# Minibinder mutations against a Methanosarcinales Mrr domain protein

The target is a restriction endonuclease type IV Mrr domain-containing protein from Methanosarcinales, possibly a single domain of it.

Target sequence: MGLFRKLRKVISVIFENEAEQKGDDFEKYVVDLFDEKGFSIVQWTTDMARKHTRFVESDCGPDLVLRYRQTNEIFCVECKYRSKLFKGKLQWSSPKQLGRYRTFANDNLVPFFVVIGLGGKARKPKRMFCVPLEEANYPALSPELFEKFERSPKKKFLWKNGMMK

Starting binder: KLKKKKKKKKKKKQKKKDAIEFPEIIDEMVMYGAPPEFIEMVEEFFANYMENEDLSDDEDEEMLDRLLLKIARDNRRRLRRQ

Modelled complex:
Amino acid sequence: MGLFRKLRKVISVIFENEAEQKGDDFEKYVVDLFDEKGFSIVQWTTDMARKHTRFVESDCGPDLVLRYRQTNEIFCVECKYRSKLFKGKLQWSSPKQLGRYRTFANDNLVPFFVVIGLGGKARKPKRMFCVPLEEANYPALSPELFEKFERSPKKKFLWKNGMMK
Amino acid sequence: KLKKKKKKKKKKKQKKKDAIEFPEIIDEMVMYGAPPEFIEMVEEFFANYMENEDLSDDEDEEMLDRLLLKIARDNRRRLRRQ
Repeated sequence: MGLFRKLRKVISVIFENEAEQKGDDFEKYVVDLFDEKGFSIVQWTTDMARKHTRFVESDCGPDLVLRYRQTNEIFCVECKYRSKLFKGKLQWSSPKQLGRYRTFANDNLVPFFVVIGLGGKARKPKRMFCVPLEEANYPALSPELFEKFERSPKKKFLWKNGMMK
Repeated sequence: KLKKKKKKKKKKKQKKKDAIEFPEIIDEMVMYGAPPEFIEMVEEFFANYMENEDLSDDEDEEMLDRLLLKIARDNRRRLRRQ
């Protein structure tokens, strides 16, 4: 086994299960912020590829597809949780993954938001951000960018004029 | 002396290939949400690997094994405290 193949394999064994659990926990937390009377869940992706012991990049769809009941507007939400910043930035995605999200949003012409939890616990984040995908320009976001989209992690989501808040 | 030069040249070519792959490993650790201290340990390992042209392939692998054991042990301690 090559040196870097060994490094890659062992790192995945160490961290993959915790990463999946935190992702699932935060995703559920975010869903609970969408009031059932105002929003319906059109799709909640938990496919078998994401249940494997490794990351699968072939899944380019969002975690959630939601409908605002009053207007029947459809929009997408991707949920990301990070316990800490890395080198002062919010490392929420990879270049390949970000590219796939942008392709999906363009192909389907639907609003796409990235809901990011930072700190605390995945099921009780300390900070939360709701970033429109078109504003999430890089896989690593600087504070000058992501802080503009900060919201209370406990507040229910609102939908107004094509924007989620 | 000639054999040593060819071996060093081959190792340098391999390290150039490794430098292309390394950013993907860091991206994967970030995507897993690995604590920053572990990502920094892997980055330090790679920096040392790239600077040290005198180690054999076996010595490089031994250094990697020591890194991975330390990460695994430190991570188990971290998880017990949660």

Every structure here, and every mutation's effect, is a computed prediction rather than a measurement.

## The target's Lys87

When it comes to changing binder isoleucine 26 to leucine and glutamate 43 to lysine, predicted binding gets worse, and the starting design remains the incumbent. Neither side chain at 26 keeps a steady hold on the target. Glu43, however, forms a salt bridge with target Lys87, and lysine puts two positive charges together instead. The bridge from binder Glu37 to target Lys84 also disappears. Charge reversal is the likelier cause, though it is not tested alone.

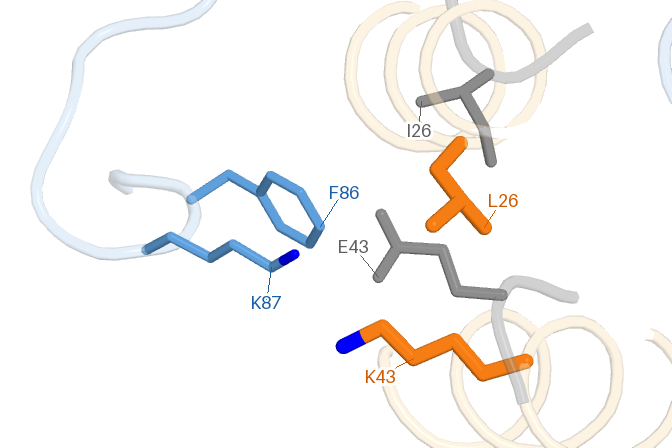
Isoleucine 26 to leucine and glutamate 43 to lysine near target Phe86 and Lys87, with old side chains gray, new ones orange and target residues blue. In every panel, a dashed line is a polar contact in that particular model; the description keeps to bonds found in a majority of the models.

## The target's N-terminal helical stretch

With binder tyrosine 32 changed to leucine, phenylalanine 46 to tyrosine and aspartate 60 to alanine, the modelled interaction is reinforced, and this mutant becomes the incumbent. In helix 1, Tyr32 spreads across target Ser12, Phe15, Glu16 and Ala19, while the smaller leucine keeps only Phe15 and Glu16. Position 46 still rests on target Phe4, now joined by binder Glu21, and position 60 still just brushes target Leu3. A compact nonpolar group may suit Phe15, but no single mutation can be credited.

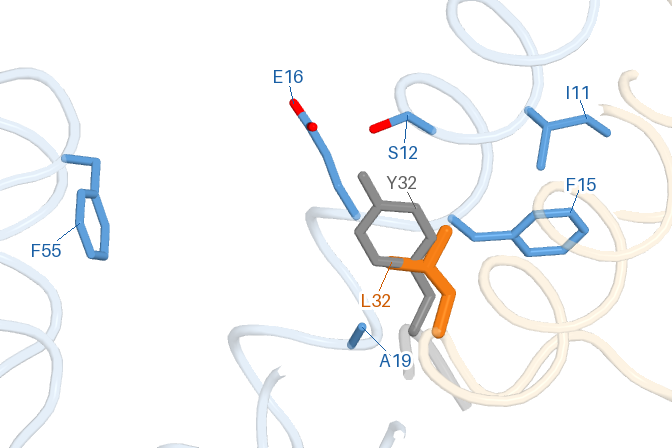
Tyrosine 32 to leucine beside target Ile11, Ser12, Phe15, Glu16 and Ala19.

Our model estimates that changing binder leucine 79 to proline diminishes binding, so the incumbent stays. Leu79, late in helix 3, lies against target Glu18, and proline loses that contact. Lacking a backbone amide hydrogen, proline may also disturb the helix. Contacts shift farther away too: binder Val30 leaves target Phe86, while binder Asp27 reaches target Ser94.

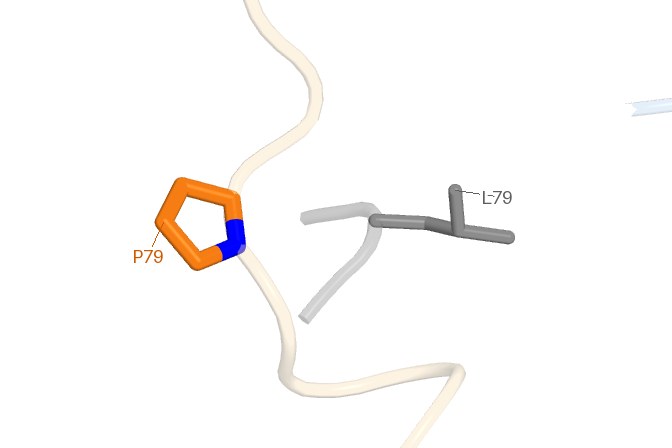
Leucine 79 to proline, with the old binder laid onto the new pose.

For the mutant taking binder aspartate 18 to tyrosine, glutamate 28 to aspartate and tyrosine 49 to serine, we'd expect binding on par with the incumbent's, and it is not carried forward. Tyr18 adds target Leu3 to the existing Phe4 contact, while Ser49 gives up both, so one ring may compensate for the other. Asp28 preserves the salt bridge to target Arg8, although binder Glu21 loses its own.

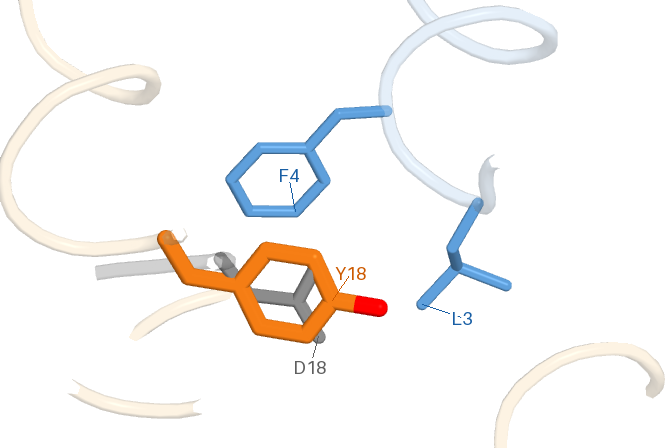
Aspartate 18 to tyrosine beside target Leu3 and Phe4.

The likely effect of changing binder isoleucine 25 and phenylalanine 38 both to tryptophan is that binding gets much weaker, and the incumbent stands. Ile25 sits against target Phe4, Leu7 and Arg8, and Phe38, in helix 2, against target Phe15. The mutant cannot be placed on the target reliably, so its contacts are unknown. One or both bulky indoles may overfill a close-fitting surface.

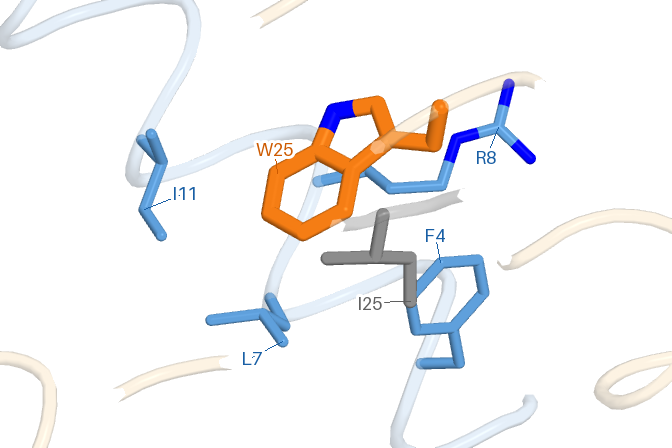
Isoleucine 25 to tryptophan among target Phe4, Leu7, Arg8 and Ile11.

Next to the incumbent, the mutant changing binder leucine 32 to tyrosine, leucine 55 to glutamate and alanine 60 to isoleucine is predicted to bind worse, and is dropped. Tyr32 regains target Ser12 and Ala19 and adds Ile11, Ile60 settles onto target Leu3, and loop position 55 stays clear of the target. The broader contact does not explain the decline. Both comparisons at 32 favor the design with leucine, but both also change position 60.

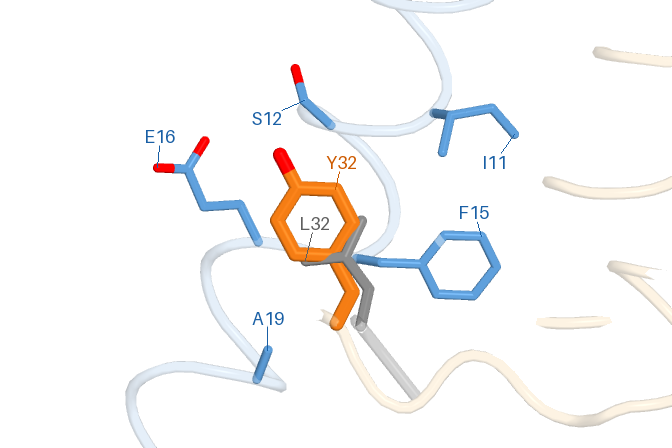
Leucine 32 to tyrosine beside target Ile11, Ser12, Phe15, Glu16 and Ala19.

## Target Glu18 and the loops around Phe86

As for binder proline 36 to aspartate together with asparagine 75 to glutamine, predicted binding gets better, and this mutant takes over as the incumbent. In helix 2, Asp36 keeps proline's contact with target Lys84 and adds a salt bridge. In helix 3, Gln75 stays on target Ile14 and Phe15, and its longer side chain also reaches a hydrogen bond with Glu18. Either polar pairing could help, as could the new contact between binder Ile71 and target Ile14.

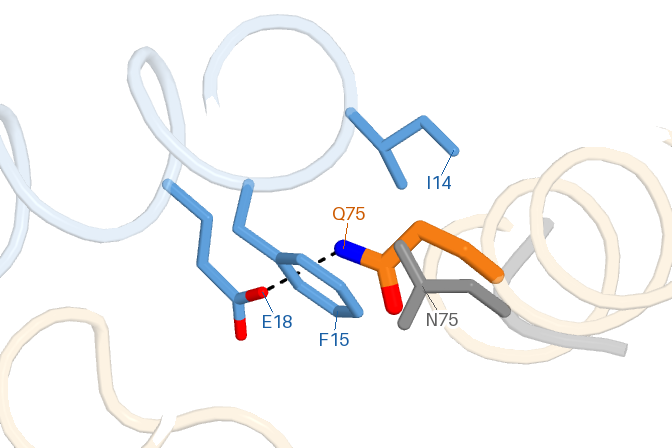
Asparagine 75 to glutamine beside target Ile14, Phe15 and Glu18.

When binder aspartate 36 goes to glutamate, the computed interaction is essentially undisturbed, and the incumbent keeps Asp36. Glutamate has the same charge but loses steady contact with target Lys84, while binder Asp27 gains a hydrogen bond to target Gln91. The Lys84 bridge therefore seems dispensable, or at least replaceable.

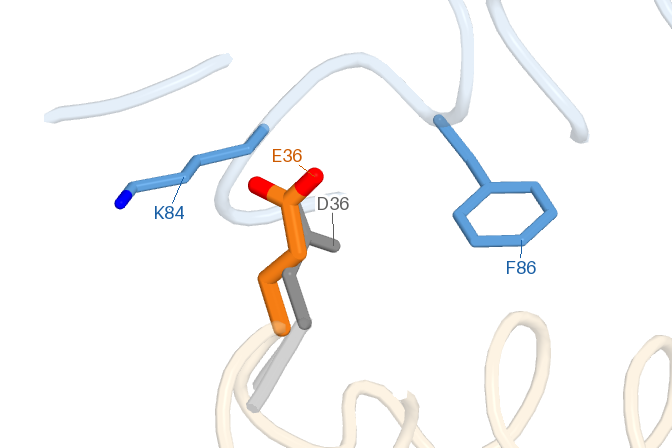
Aspartate 36 to glutamate near target Lys84 and Phe86.

Our model estimates that changing binder aspartate 27 to lysine boosts binding greatly, making this mutant the incumbent. Asp27, in helix 1, has no lasting target contact, whereas lysine lies against target Phe86 and Gln91. This mutation comes alone, so the gain is its own. No salt bridge forms at 27, which suggests that lysine's long hydrocarbon stem suits the aromatic ring better than a short carboxylate does. Nearby, binder Val30 trades target Gln91 for Lys84, and binder Glu24 loses its bridge to target Arg8.

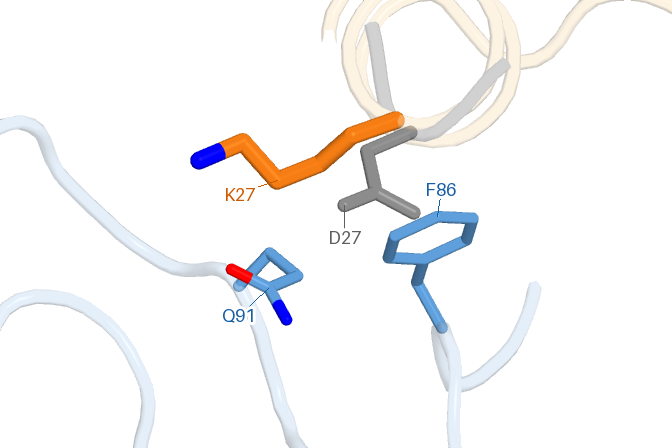
Aspartate 27 to lysine beside target Phe86 and Gln91, with the old binder laid onto the new pose.

## The hydrophobic patches and their rims

For the mutant taking binder aspartate 18 to leucine, phenylalanine 45 to methionine and glutamate 61 to tryptophan, we'd expect binding far weaker than the incumbent's, and it is discarded. In the incumbent, Asp18 touches target Phe4, Phe45 grazes target Leu3, Phe4 and Leu7, and Glu61 forms a salt bridge with target Lys6. The mutant has no dependable docked structure. Tryptophan cannot make that bridge, and losing Phe45 might loosen the binder's own core, but the causes cannot be separated.

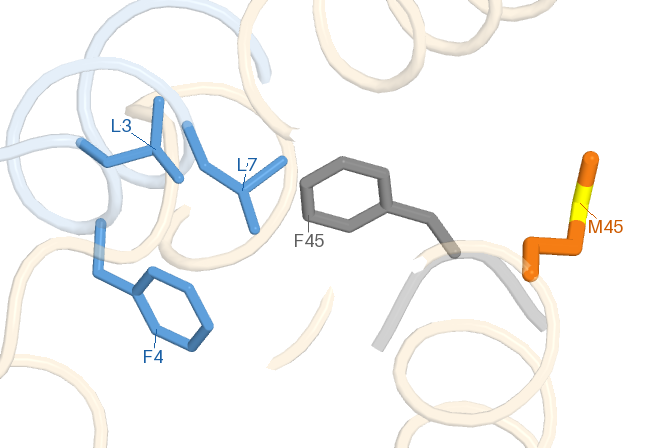
Phenylalanine 45 to methionine near target Leu3, Phe4 and Leu7, with the mutant laid onto the earlier design's pose.

The likely effect of changing binder phenylalanine 22 to tyrosine and methionine 31 to glutamine is that binding gets much weaker, leaving the incumbent in place. Tyr22 still meets target Phe4. Gln31 keeps target Gln91, hydrogen-bonds to its backbone and also reaches Arg82. Elsewhere, packing is lost between binder Glu28 and target Arg8, and between binder Val42 and target Leu7. These shifts hardly explain so large a drop, though a hydroxyl may be costly in the nonpolar surroundings of 22.

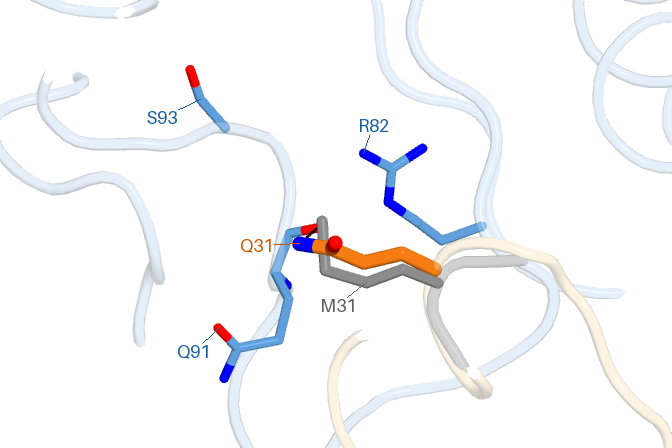
Methionine 31 to glutamine near target Arg82, Gln91 and Ser93.

Next to the incumbent, the mutant changing binder valine 30 to leucine, leucine 67 to alanine and isoleucine 71 to valine is predicted to bind far worse, and is set aside. Leu30 retains valine's contacts with target Lys84 and Phe86. In helix 3, Ala67 loses a faint touch on target Leu7, and Val71 keeps target Ile14 and Phe15 but lets go of Ile11. Trimming both may leave gaps along this hydrophobic face, although Leu30 could contribute too.

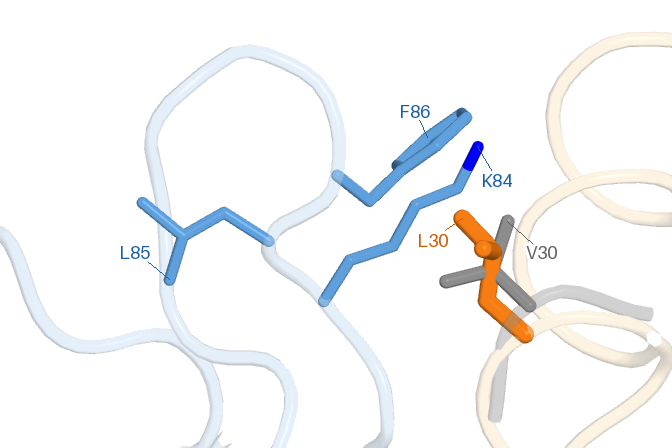
Valine 30 to leucine beside target Lys84, Leu85 and Phe86.

When it comes to binder isoleucine 25 to valine, proline 35 to leucine and glutamine 75 to arginine, predicted binding gets far worse, and the incumbent holds. No trustworthy pose emerges. Valine shortens the side chain resting on target Phe4, Leu7 and Arg8, leucine replaces a rigid loop residue skimming target Phe15, and arginine replaces the hydrogen-bond partner of target Glu18. Designs with a larger and a smaller residue at 25 both fare badly, hinting at a tight size preference, though neither isolates it.

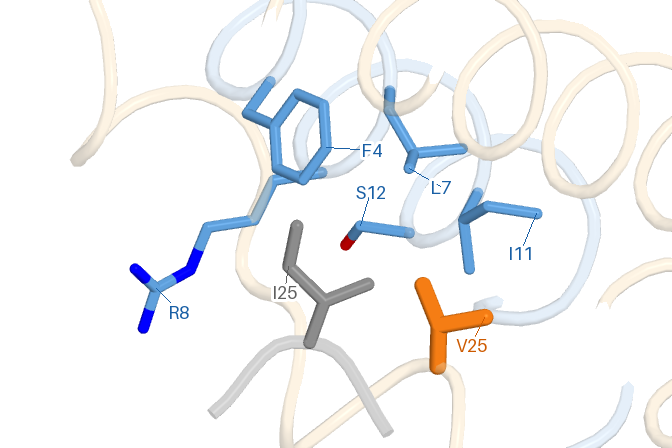
Isoleucine 25 to valine among target Phe4, Leu7, Arg8, Ile11 and Ser12, with the mutant laid onto the earlier design's pose.

Due to changing binder glutamate 24 to leucine and valine 30 to glycine, the modelled interaction is severely undermined, and the incumbent is retained. Position 24 only brushes target Arg8 either way, though leucine removes a complementary charge. Glycine abandons target Lys84 and Phe86 and tends to destabilize helices, making it the more plausible cause.

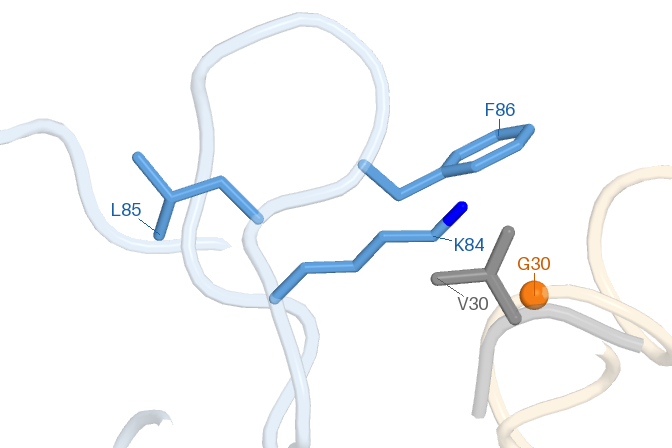
Valine 30 to glycine beside target Lys84, Leu85 and Phe86.

Our model estimates that changing binder asparagine 52 to aspartate leaves binding about the same, so the incumbent keeps Asn52. Neither side chain at this loop position steadily meets the target, which probably explains the tolerance.

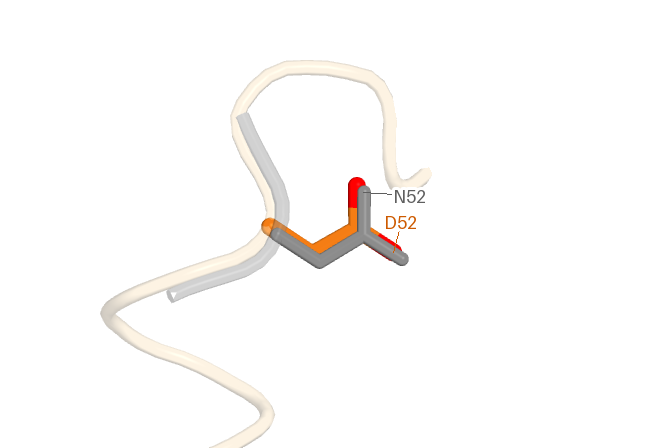
Asparagine 52 to aspartate in a binder loop.

## The whole interface

The best design overall combines Lys27, Leu32, Asp36, Tyr46, Ala60 and Gln75. It is predicted to bind far better than the start, with a confidently modelled interface.

Final binder: KLKKKKKKKKKKKQKKKDAIEFPEIIKEMVMLGAPDEFIEMVEEFYANYMENEDLSDDEAEEMLDRLLLKIARDQRRRLRRQ

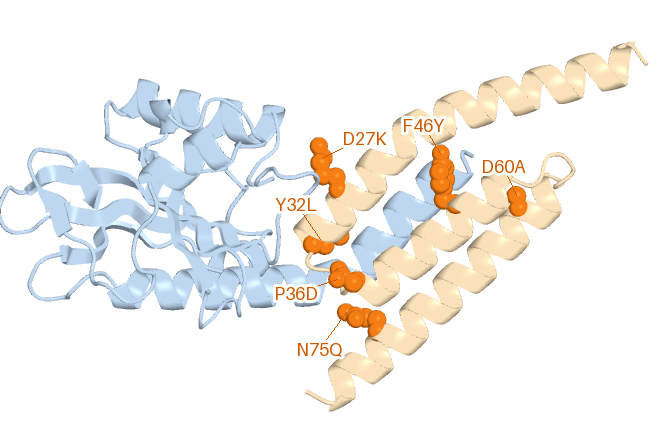
The final complex, with the target pale blue, the binder pale orange and side chains that differ from the start as orange spheres.

The predictions favor close-fitting, largely hydrophobic cover for the target's N-terminal helical stretch. Binder Phe22, Ile25, Tyr46, Tyr49 and Leu64 cover target Leu3, Phe4 and Leu7, while binder Leu32, Phe38, Leu68 and Ile71 cover target Ile11, Ile14 and Phe15. At the rim, the favored design offers acids at 21 and 28 to target Arg8 and at 61 and 65 to target Lys6, with Gln75, Arg78 and Leu79 meeting target Glu18.

At target Phe86, the predictions favor valine at binder 30 and, most clearly, the long lysine side chain at 27. They disfavor proline at 79. On the less certain evidence of combined mutations, they also advise against lysine at 43, resizing Ile25, glycine at 30 and trimming the hydrophobic residues of helix 3. Extra contacts alone do not guarantee better predicted binding.